# Reshaping a minibinder against peptidyl-tRNA hydrolase

The target, peptidyl-tRNA hydrolase from Tremellomycetes: MSSSNTNSDAGTTVVEPEAGREPPRSTGLVMQIIIRRDLLTVHKWPIGPLLAQSAHASTAVLHKYRDHPDVRRYLEGEDGRGWEGMRKVVLEVPDETSLRSIVRKIDEMNNPIPYHLWIEQPENIPTALALIPNKRPKKLKKILDEHCKLFN

The starting binder, 90 residues long: GVDLSKLDPNKGAYGLFPYVQVLLDAFRASGSPAAAVATLEALGAPSVEEMLAYVEEQMKESAEVEEEDDEEESRKANLLYMKQQLERYV

Predicted starting complex, target first:
């Protein structure tokens, strides 16, 4: 029942562990989601549709790879509650060419990270790239640090 | 087809990941394991059995690693995923 009084987060901007609470469980797994800055600045997309692209890519990659051990750990963990500690980082690249370049660099890794490139309809354009949960292996970290920024 | 003995050893099982994705996408499109395998064969890919054997050999080598860092953990997870997917079509 949505009317229960358990764990409403209204009135708190950032939830931090407090006295008497266990810290959030952390698997060390993070999803990276990469979106195009030009959707906002050139194509003038409203913020809602832009946020939806991130959600589309994230949902798709988690569903497609739901049997992957890292996805299972991220969502379920050992007690079915792994998702309570989920972490995501949203990054940006300038444009479609840059986004596709990230895909190529990931494909060239010796041990690739599964991902999904969201193609938005009816425009038929890539908008967002989501990786499955991962621990930022060294090669991935280098690719993302060199080519992406936090989305601000 | 592709001769698995010629895979780049520095790529490990990476060279097989696209074939696993083609297999899954073809099954999603057709609903038929046999049709999915046929699609894979049309690309000149190794057989599912050959790919599974290679992944299992890579898993055996991975199991001998005594100290695991994040990259090795990721590699083990990817190998297990590929094995599980390929087994559905054997």
């Amino acid at each position: 029942m949505s009317s229960s009084n358990t764990n409403s987060d209204a009135g708190t901007t950032v939830v931090e562990p407090e006295a008497g609470r266990e810290p959030p469980r952390s698997t060390g797994l993070v999803m990276q989601i990469i979106i195009r800055r030009d959707l906002l600045t050139v194509h003038k997309w409203p913020i809602g549709p832009l946020l939806a692209q991130s959600a589309h890519a994230s949902t798709a990659v988690l569903h497609k790879y739901r049997d992957h051990p890292d996805v299972r750990r991220y969502l379920e963990g050992e007690d079915g509650r792994g998702w309570e500690g989920m972490r995501k980082v949203v990054l940006e690249v300038p444009d479609e060419t840059s986004l596709r370049s990230i895909v190529r660099k990931i494909d060239e890794m010796n041990n690739p990270i599964p991902y999904h490139l969201w193609i938005e309809q009816p425009e038929n354009i890539p908008t967002a790239l989501a990786l499955i949960p991962n621990k930022r292996p060294k090669k991935l970290k280098k690719i993302l640090d060199e080519h992406c920024k936090l989305f601000n | 087809g592709v001769d698995l003995s010629k895979l780049d050893p520095n790529k490990g099982a990476y060279g097989l990941f696209p074939y696993v994705q083609v297999l899954l996408d073809a099954f999603r499109a057709s609903g038929s394991p046999a049709a999915a395998v046929a699609t894979l064969e049309a690309l000149g890919a190794p057989s599912v059995e050959e790919m599974l054997a290679y992944v299992e050999e890579q898993m055996k080598e991975s199991a001998e690693v005594e100290e695991e860092d994040d990259e090795e953990e990721s590699r083990k997870a990817n190998l297990l995923y590929m094995k599980q997917q390929l087994e559905r079509y054997v």

The target's site joins a largely helical stretch, K64 to D70, with a mostly looped segment, D107 to P114, and a basic patch around K135 and K138. Binder helix 1 brings Y14, F17 and Q21 to this surface, while helix 4 supplies contacts from D70 to Y81. All structures and outcomes here are computed predictions, judged at the interface, rather than measurements.

Every swap is in the binder, and each mutant is built from and compared with the current lead, the best design so far.

## S74→A, K76→D and N78→E

What happens when helix 4 trades a hydroxyl, a lysine and an amide for alanine and two acids?

Prediction: The mutant scores far below the starting design, which stays the lead. Originally, S74 hydrogen-bonds to target N111, and N78 to target H68, N111 and the P112 backbone, while K76 has no lasting contact. The mutant cannot be placed reliably on the target. Disruption of that polar network is a plausible cause, though no single swap can be blamed.

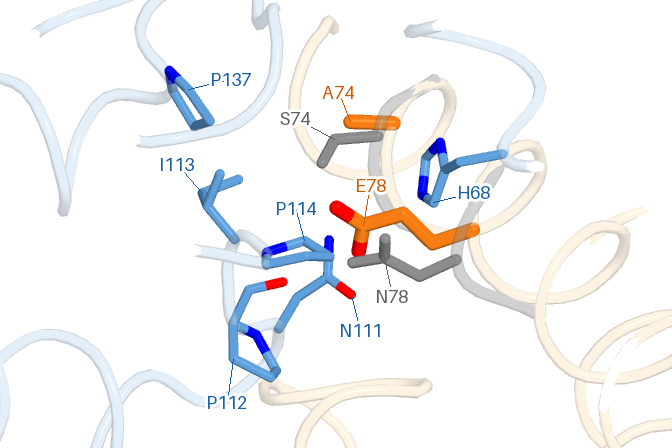
N78→E and S74→A laid onto the earlier pose near target H68, N111 and P112, with old side chains gray, new ones orange and target residues blue. Only one of the repeated predictions is pictured each time, with dashes for its possible hydrogen bonds; the text counts only contacts that most of the models share.

## A77→N

How does an amide fare in place of a methyl group on helix 4?

Prediction: It scores above the start and becomes the current lead. A77 rests against target P69. N77 keeps that contact and reaches target D70, packing against it and forming a hydrogen bond, which probably explains the gain. Binder E73 also picks up a salt bridge to target R73.

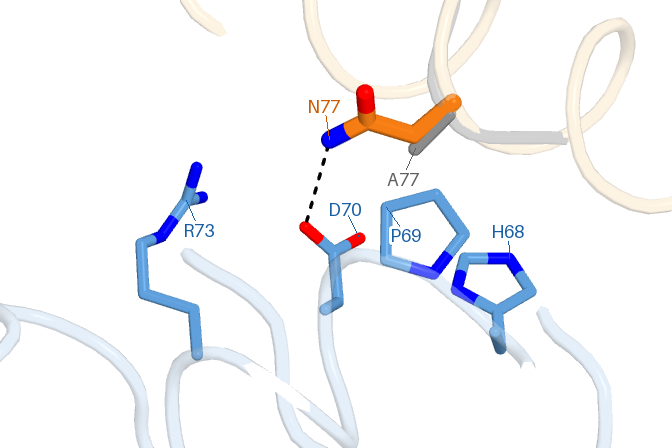
A77→N beside target P69, D70 and R73.

## E73→A

What follows from trimming this helix 4 glutamate to alanine?

Prediction: The mutant scores about level with the current lead and is not kept. E73 forms salt bridges with target R73 and K135, whereas alanine makes no persistent contact. Perhaps those ion pairs only just repay the cost of drawing charges out of water.

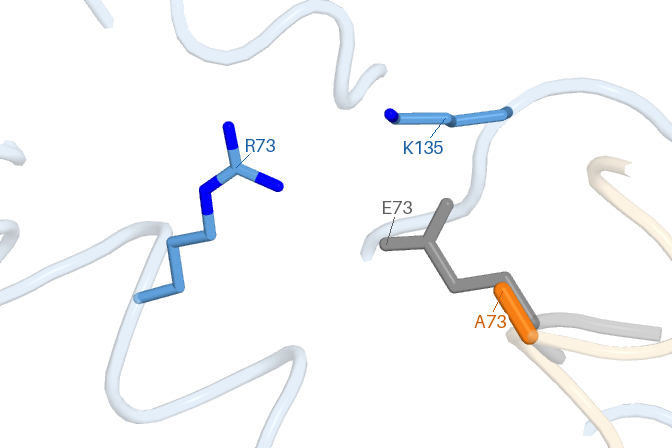
E73→A near target R73 and K135.

## Y14→V and R75→W

Suppose helix 1 gives up an aromatic ring while helix 4 takes one on?

Prediction: This pair scores far below the current lead. Y14 lies against target N110, N111 and P112 and hydrogen-bonds to N111; valine retains only the N110 and P112 packing. W75 presses on target N111, which R75 merely grazes. Both swaps alter that asparagine's surroundings, so either could be responsible.

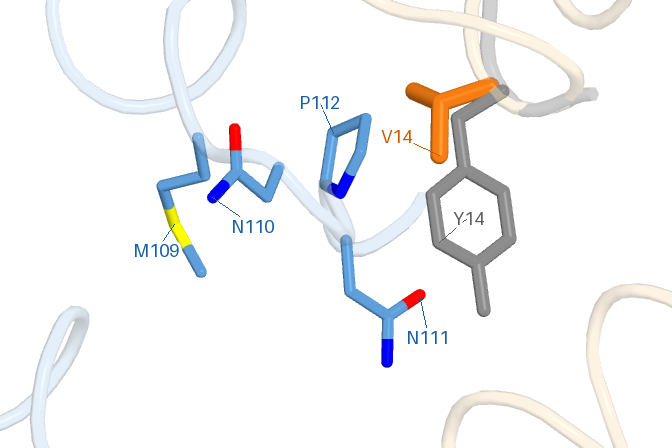
Y14→V beside target N110, N111 and P112.

## N10→D, G15→E and Y81→W

What do two added acids and a larger ring bring?

Prediction: Together they score above the current lead, and all three carry forward. Loop position 10 brushes target N110 either way, and position 15 in helix 1 has no stable contact before or after. On helix 4, W81 keeps tyrosine's packing against target Y65 and H68 but loses D67. Elsewhere, hydrogen bonds appear from binder Y14 to the target P112 backbone and from binder Q21 to target K64, so the benefit may be indirect.

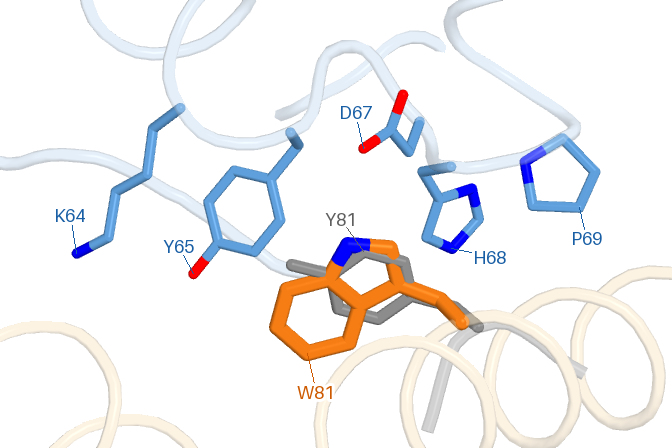
Y81→W near target Y65, D67 and H68.

## D10→N and W81→Y

What if two of those swaps are undone, leaving E15?

Prediction: The result is roughly a tie, and the current lead keeps D10 and W81. N10 still skims target N110, Y81 recovers target D67, and binder Q21 gains packing against target Y65. This points to G15→E as the source of the earlier gain, possibly because glutamate supports a helix better than flexible glycine does.

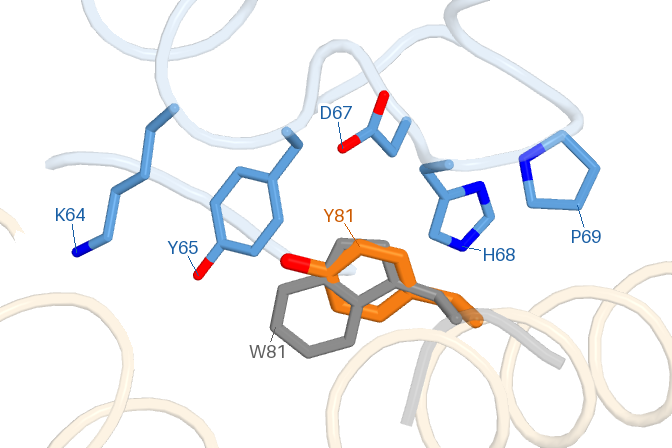
W81→Y beside target Y65, D67 and H68.

## E71→D, L80→R and Q84→N

How does helix 4 respond to two shorter side chains and an arginine?

Prediction: The mutant scores below the current lead. E71 only brushes target N111 and P137, while D71 packs against target P137 and K138 and hydrogen-bonds to the latter's backbone. R80 rests on target P69 as leucine does, and N84 gives up a faint touch on target D67. Binder Y14 loses its bond to the target P112 backbone. New local contacts evidently need not improve the whole interface.

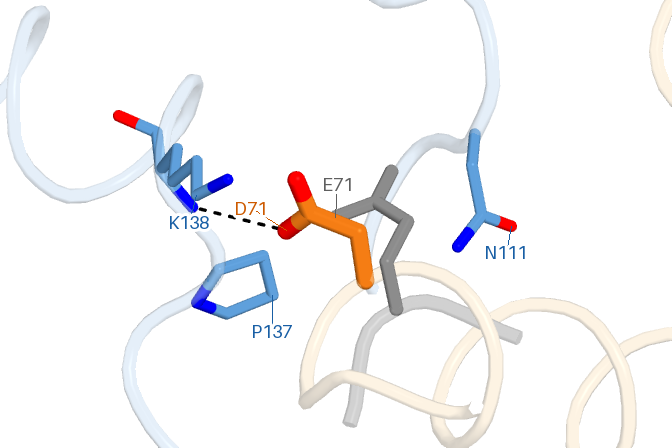
E71→D near target N111, P137 and K138.

## L24→M and W81→Y

What does a methionine on helix 1 do alongside tyrosine at 81?

Prediction: The mutant scores on a par with the current lead, which stands. L24 has no regular partner, and M24 just reaches target K64 and Y65. Y81 again adds target D67, while binder Q21 loses its hydrogen bond to target K64. Either ring seems acceptable at 81.

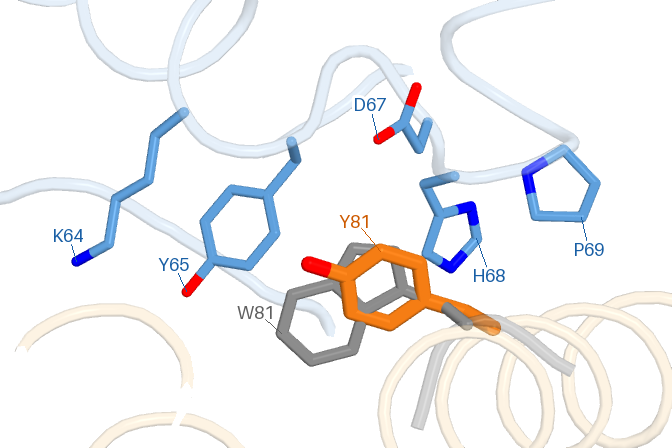
W81→Y with target Y65, D67, H68 and P69.

## K11→E and D70→E

What comes of reversing a loop charge and lengthening a helix 4 acid?

Prediction: These swaps score below the current lead. K11 hydrogen-bonds to the target D107 backbone and lies against target N110; E11 only grazes N110. Binder position 70 meets target K135 with either acid. Binder Y14 and Q21 also lose hydrogen bonds, despite some new packing. Glutamate cannot donate a hydrogen bond to a backbone carbonyl, which may contribute.

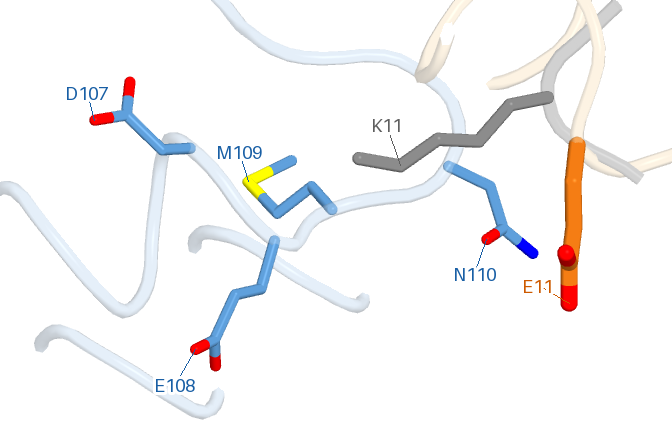
K11→E beside target D107 through N110.

## Y14→S and W81→Y

And if tyrosine at 81 is paired with a serine on helix 1?

Prediction: This mutant scores above the current lead and replaces it. Y14 packs against target N111 and P112 and bonds to the P112 backbone; S14 instead hydrogen-bonds to the target N110 backbone. Y81 regains target D67. Since earlier mutants containing W81→Y come out level, serine is the likelier contributor, though it is not tested alone. Its small hydroxyl may suit a close approach to the loop, offering a bond that valine's side chain cannot.

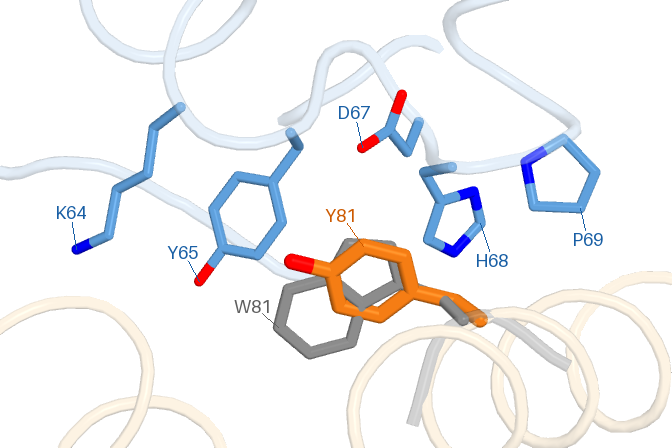
W81→Y among target K64, Y65, D67 and H68.

## K11→A and S74→Q

What happens when the loop lysine shrinks and a helix 4 serine grows?

Prediction: The design scores far below the current lead. A11 loses lysine's bond to the target D107 backbone and its packing on E108, scarcely reaching N110. Q74 lies against target I113 instead of bonding to N111. Either lost hydrogen bond could matter, and new contacts from binder F17 and E71 do not compensate.

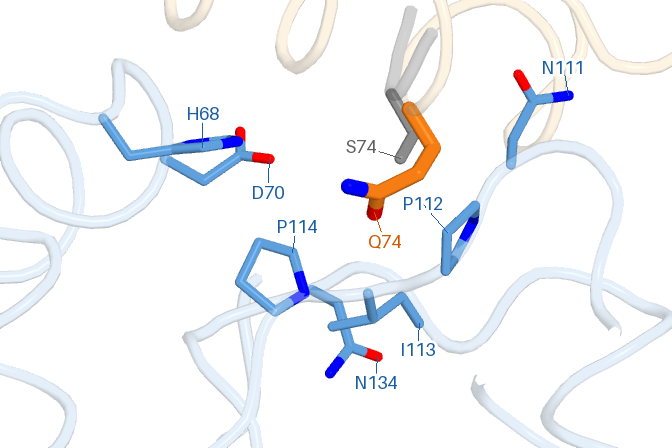
S74→Q near target N111, P112 and I113.

## E71→V and N78→L

How do two hydrophobic replacements on helix 4 fare?

Prediction: They score far below the current lead, and no dependable bound arrangement emerges. E71 has only glancing contacts, whereas N78 bonds to target H68, N111 and the P112 backbone. Leucine is close to asparagine in size but lacks its hydrogen-bonding groups, making it the stronger suspect.

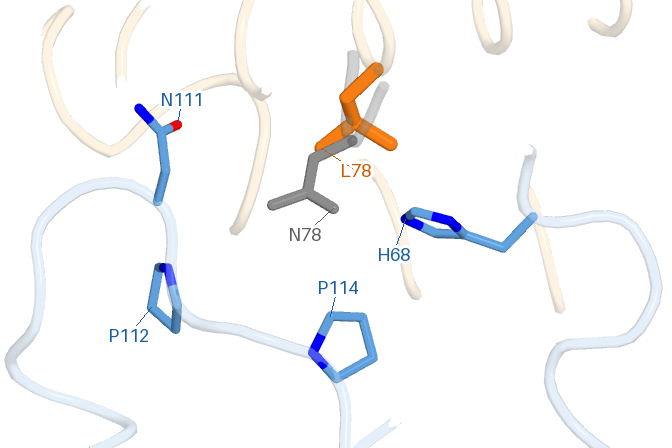
N78→L beside target H68, N111 and P112.

## N77→K

What if a positive charge faces target D70?

Prediction: Lysine scores far below the current lead. It still packs against target P69 and D70, and a salt bridge replaces asparagine's hydrogen bond. However, binder L80 loses target P69, and binder D70 moves from target K135 to P137 and K138. The longer side chain may make its ion pair at the price of displacing helix 4.

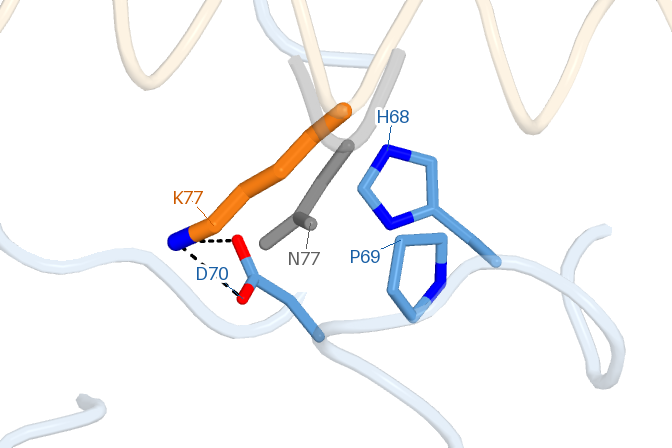
N77→K near target H68, P69 and D70.

## K11→H and N78→S

What do histidine in the loop and a shorter polar residue at 78 produce?

Prediction: The mutant scores far below the current lead. H11 hydrogen-bonds to target N110 in place of lysine's bond to the D107 backbone. S78 maintains none of asparagine's contacts, and binder E73 sits near the like-charged target D70. Every mutant replacing N78 fares badly, suggesting that its amide matters, though other swaps always accompany the change.

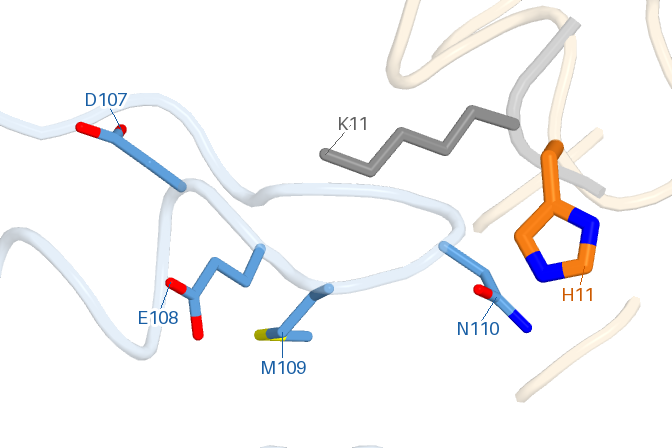
K11→H beside target D107, E108, M109 and N110.

## K11→L and Q21→M

How does the interface take nonpolar side chains in the loop and helix 1?

Prediction: The pair scores far below the current lead. L11 loses lysine's contacts with target D107, E108 and N110. M21 still lies against target Y65 but lacks glutamine's hydrogen bond to it, and binder S14 loses its bond to the target N110 backbone. These polar losses plausibly add up.

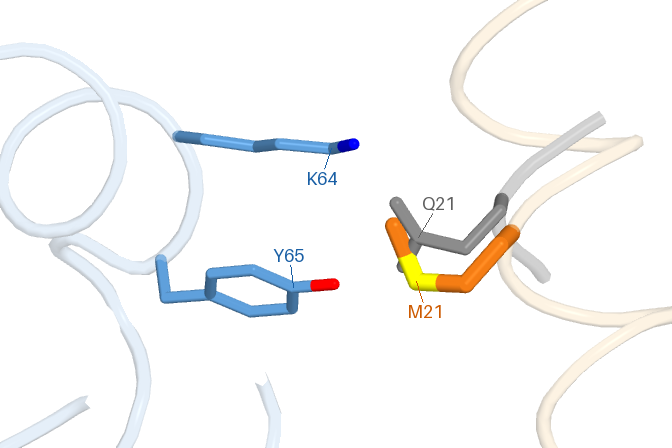
Q21→M near target K64 and Y65.

## K11→R and F17→W

What about arginine in the loop and a broader ring on helix 1?

Prediction: This combination scores above the current lead and is kept. Where lysine bonds to the target backbone at D107, R11 bonds at D107, E108 and M109, still resting against N110. W17 extends phenylalanine's packing on target P114 to P112. Arginine can donate to several carbonyls, and aromatic faces suit proline rings, so either swap or both may help.

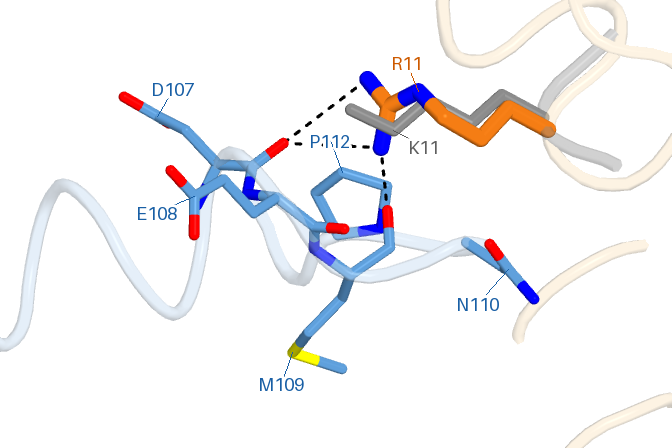
K11→R beside target D107, E108, M109 and N110.

## What the target wants

That mutant is the overall best and scores far above the start. It carries N10→D, K11→R, Y14→S, G15→E, F17→W and A77→N, and its interface is predicted with confidence.

The final sequence: GVDLSKLDPDRGASELWPYVQVLLDAFRASGSPAAAVATLEALGAPSVEEMLAYVEEQMKESAEVEEEDDEEESRKNNLLYMKQQLERYV

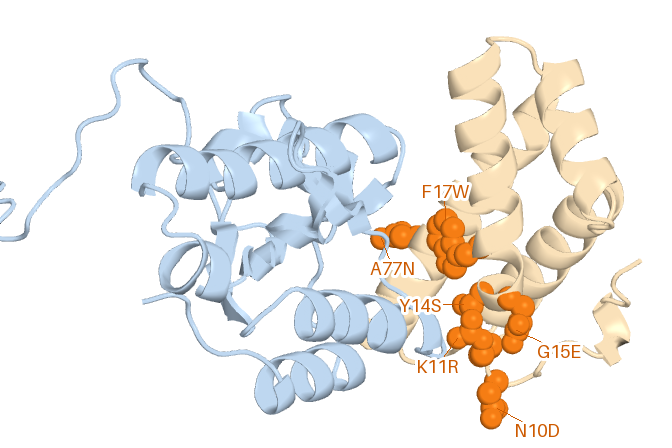
The whole final complex, with the target pale blue, the binder pale orange and side chains that differ from the start as orange spheres.

The predictions favor polar side chains of closely matched length on binder helix 4: S74 for target N111, N77 for target D70, and N78 for target H68, N111 and the P112 backbone. Beside them, binder L80 covers target P69, and either tyrosine or tryptophan at 81 covers target Y65 and H68.

Along the target's D107 to P114 segment, they favor a long, positive hydrogen-bond donor at binder position 11, serine at 14 and an aromatic ring at 17 against the prolines. Binder Q21 supplies a bond to target Y65, while E15 appears to help without steady contact.

They disfavor lysine at 77 and combinations that remove the hydrogen bonds at 11, 21, 74 or 78. Salt bridges alone are a poor guide: those of binder E73 appear dispensable, and well-placed hydrogen bonds, many to the target's backbone, seem to matter more for predicted binding.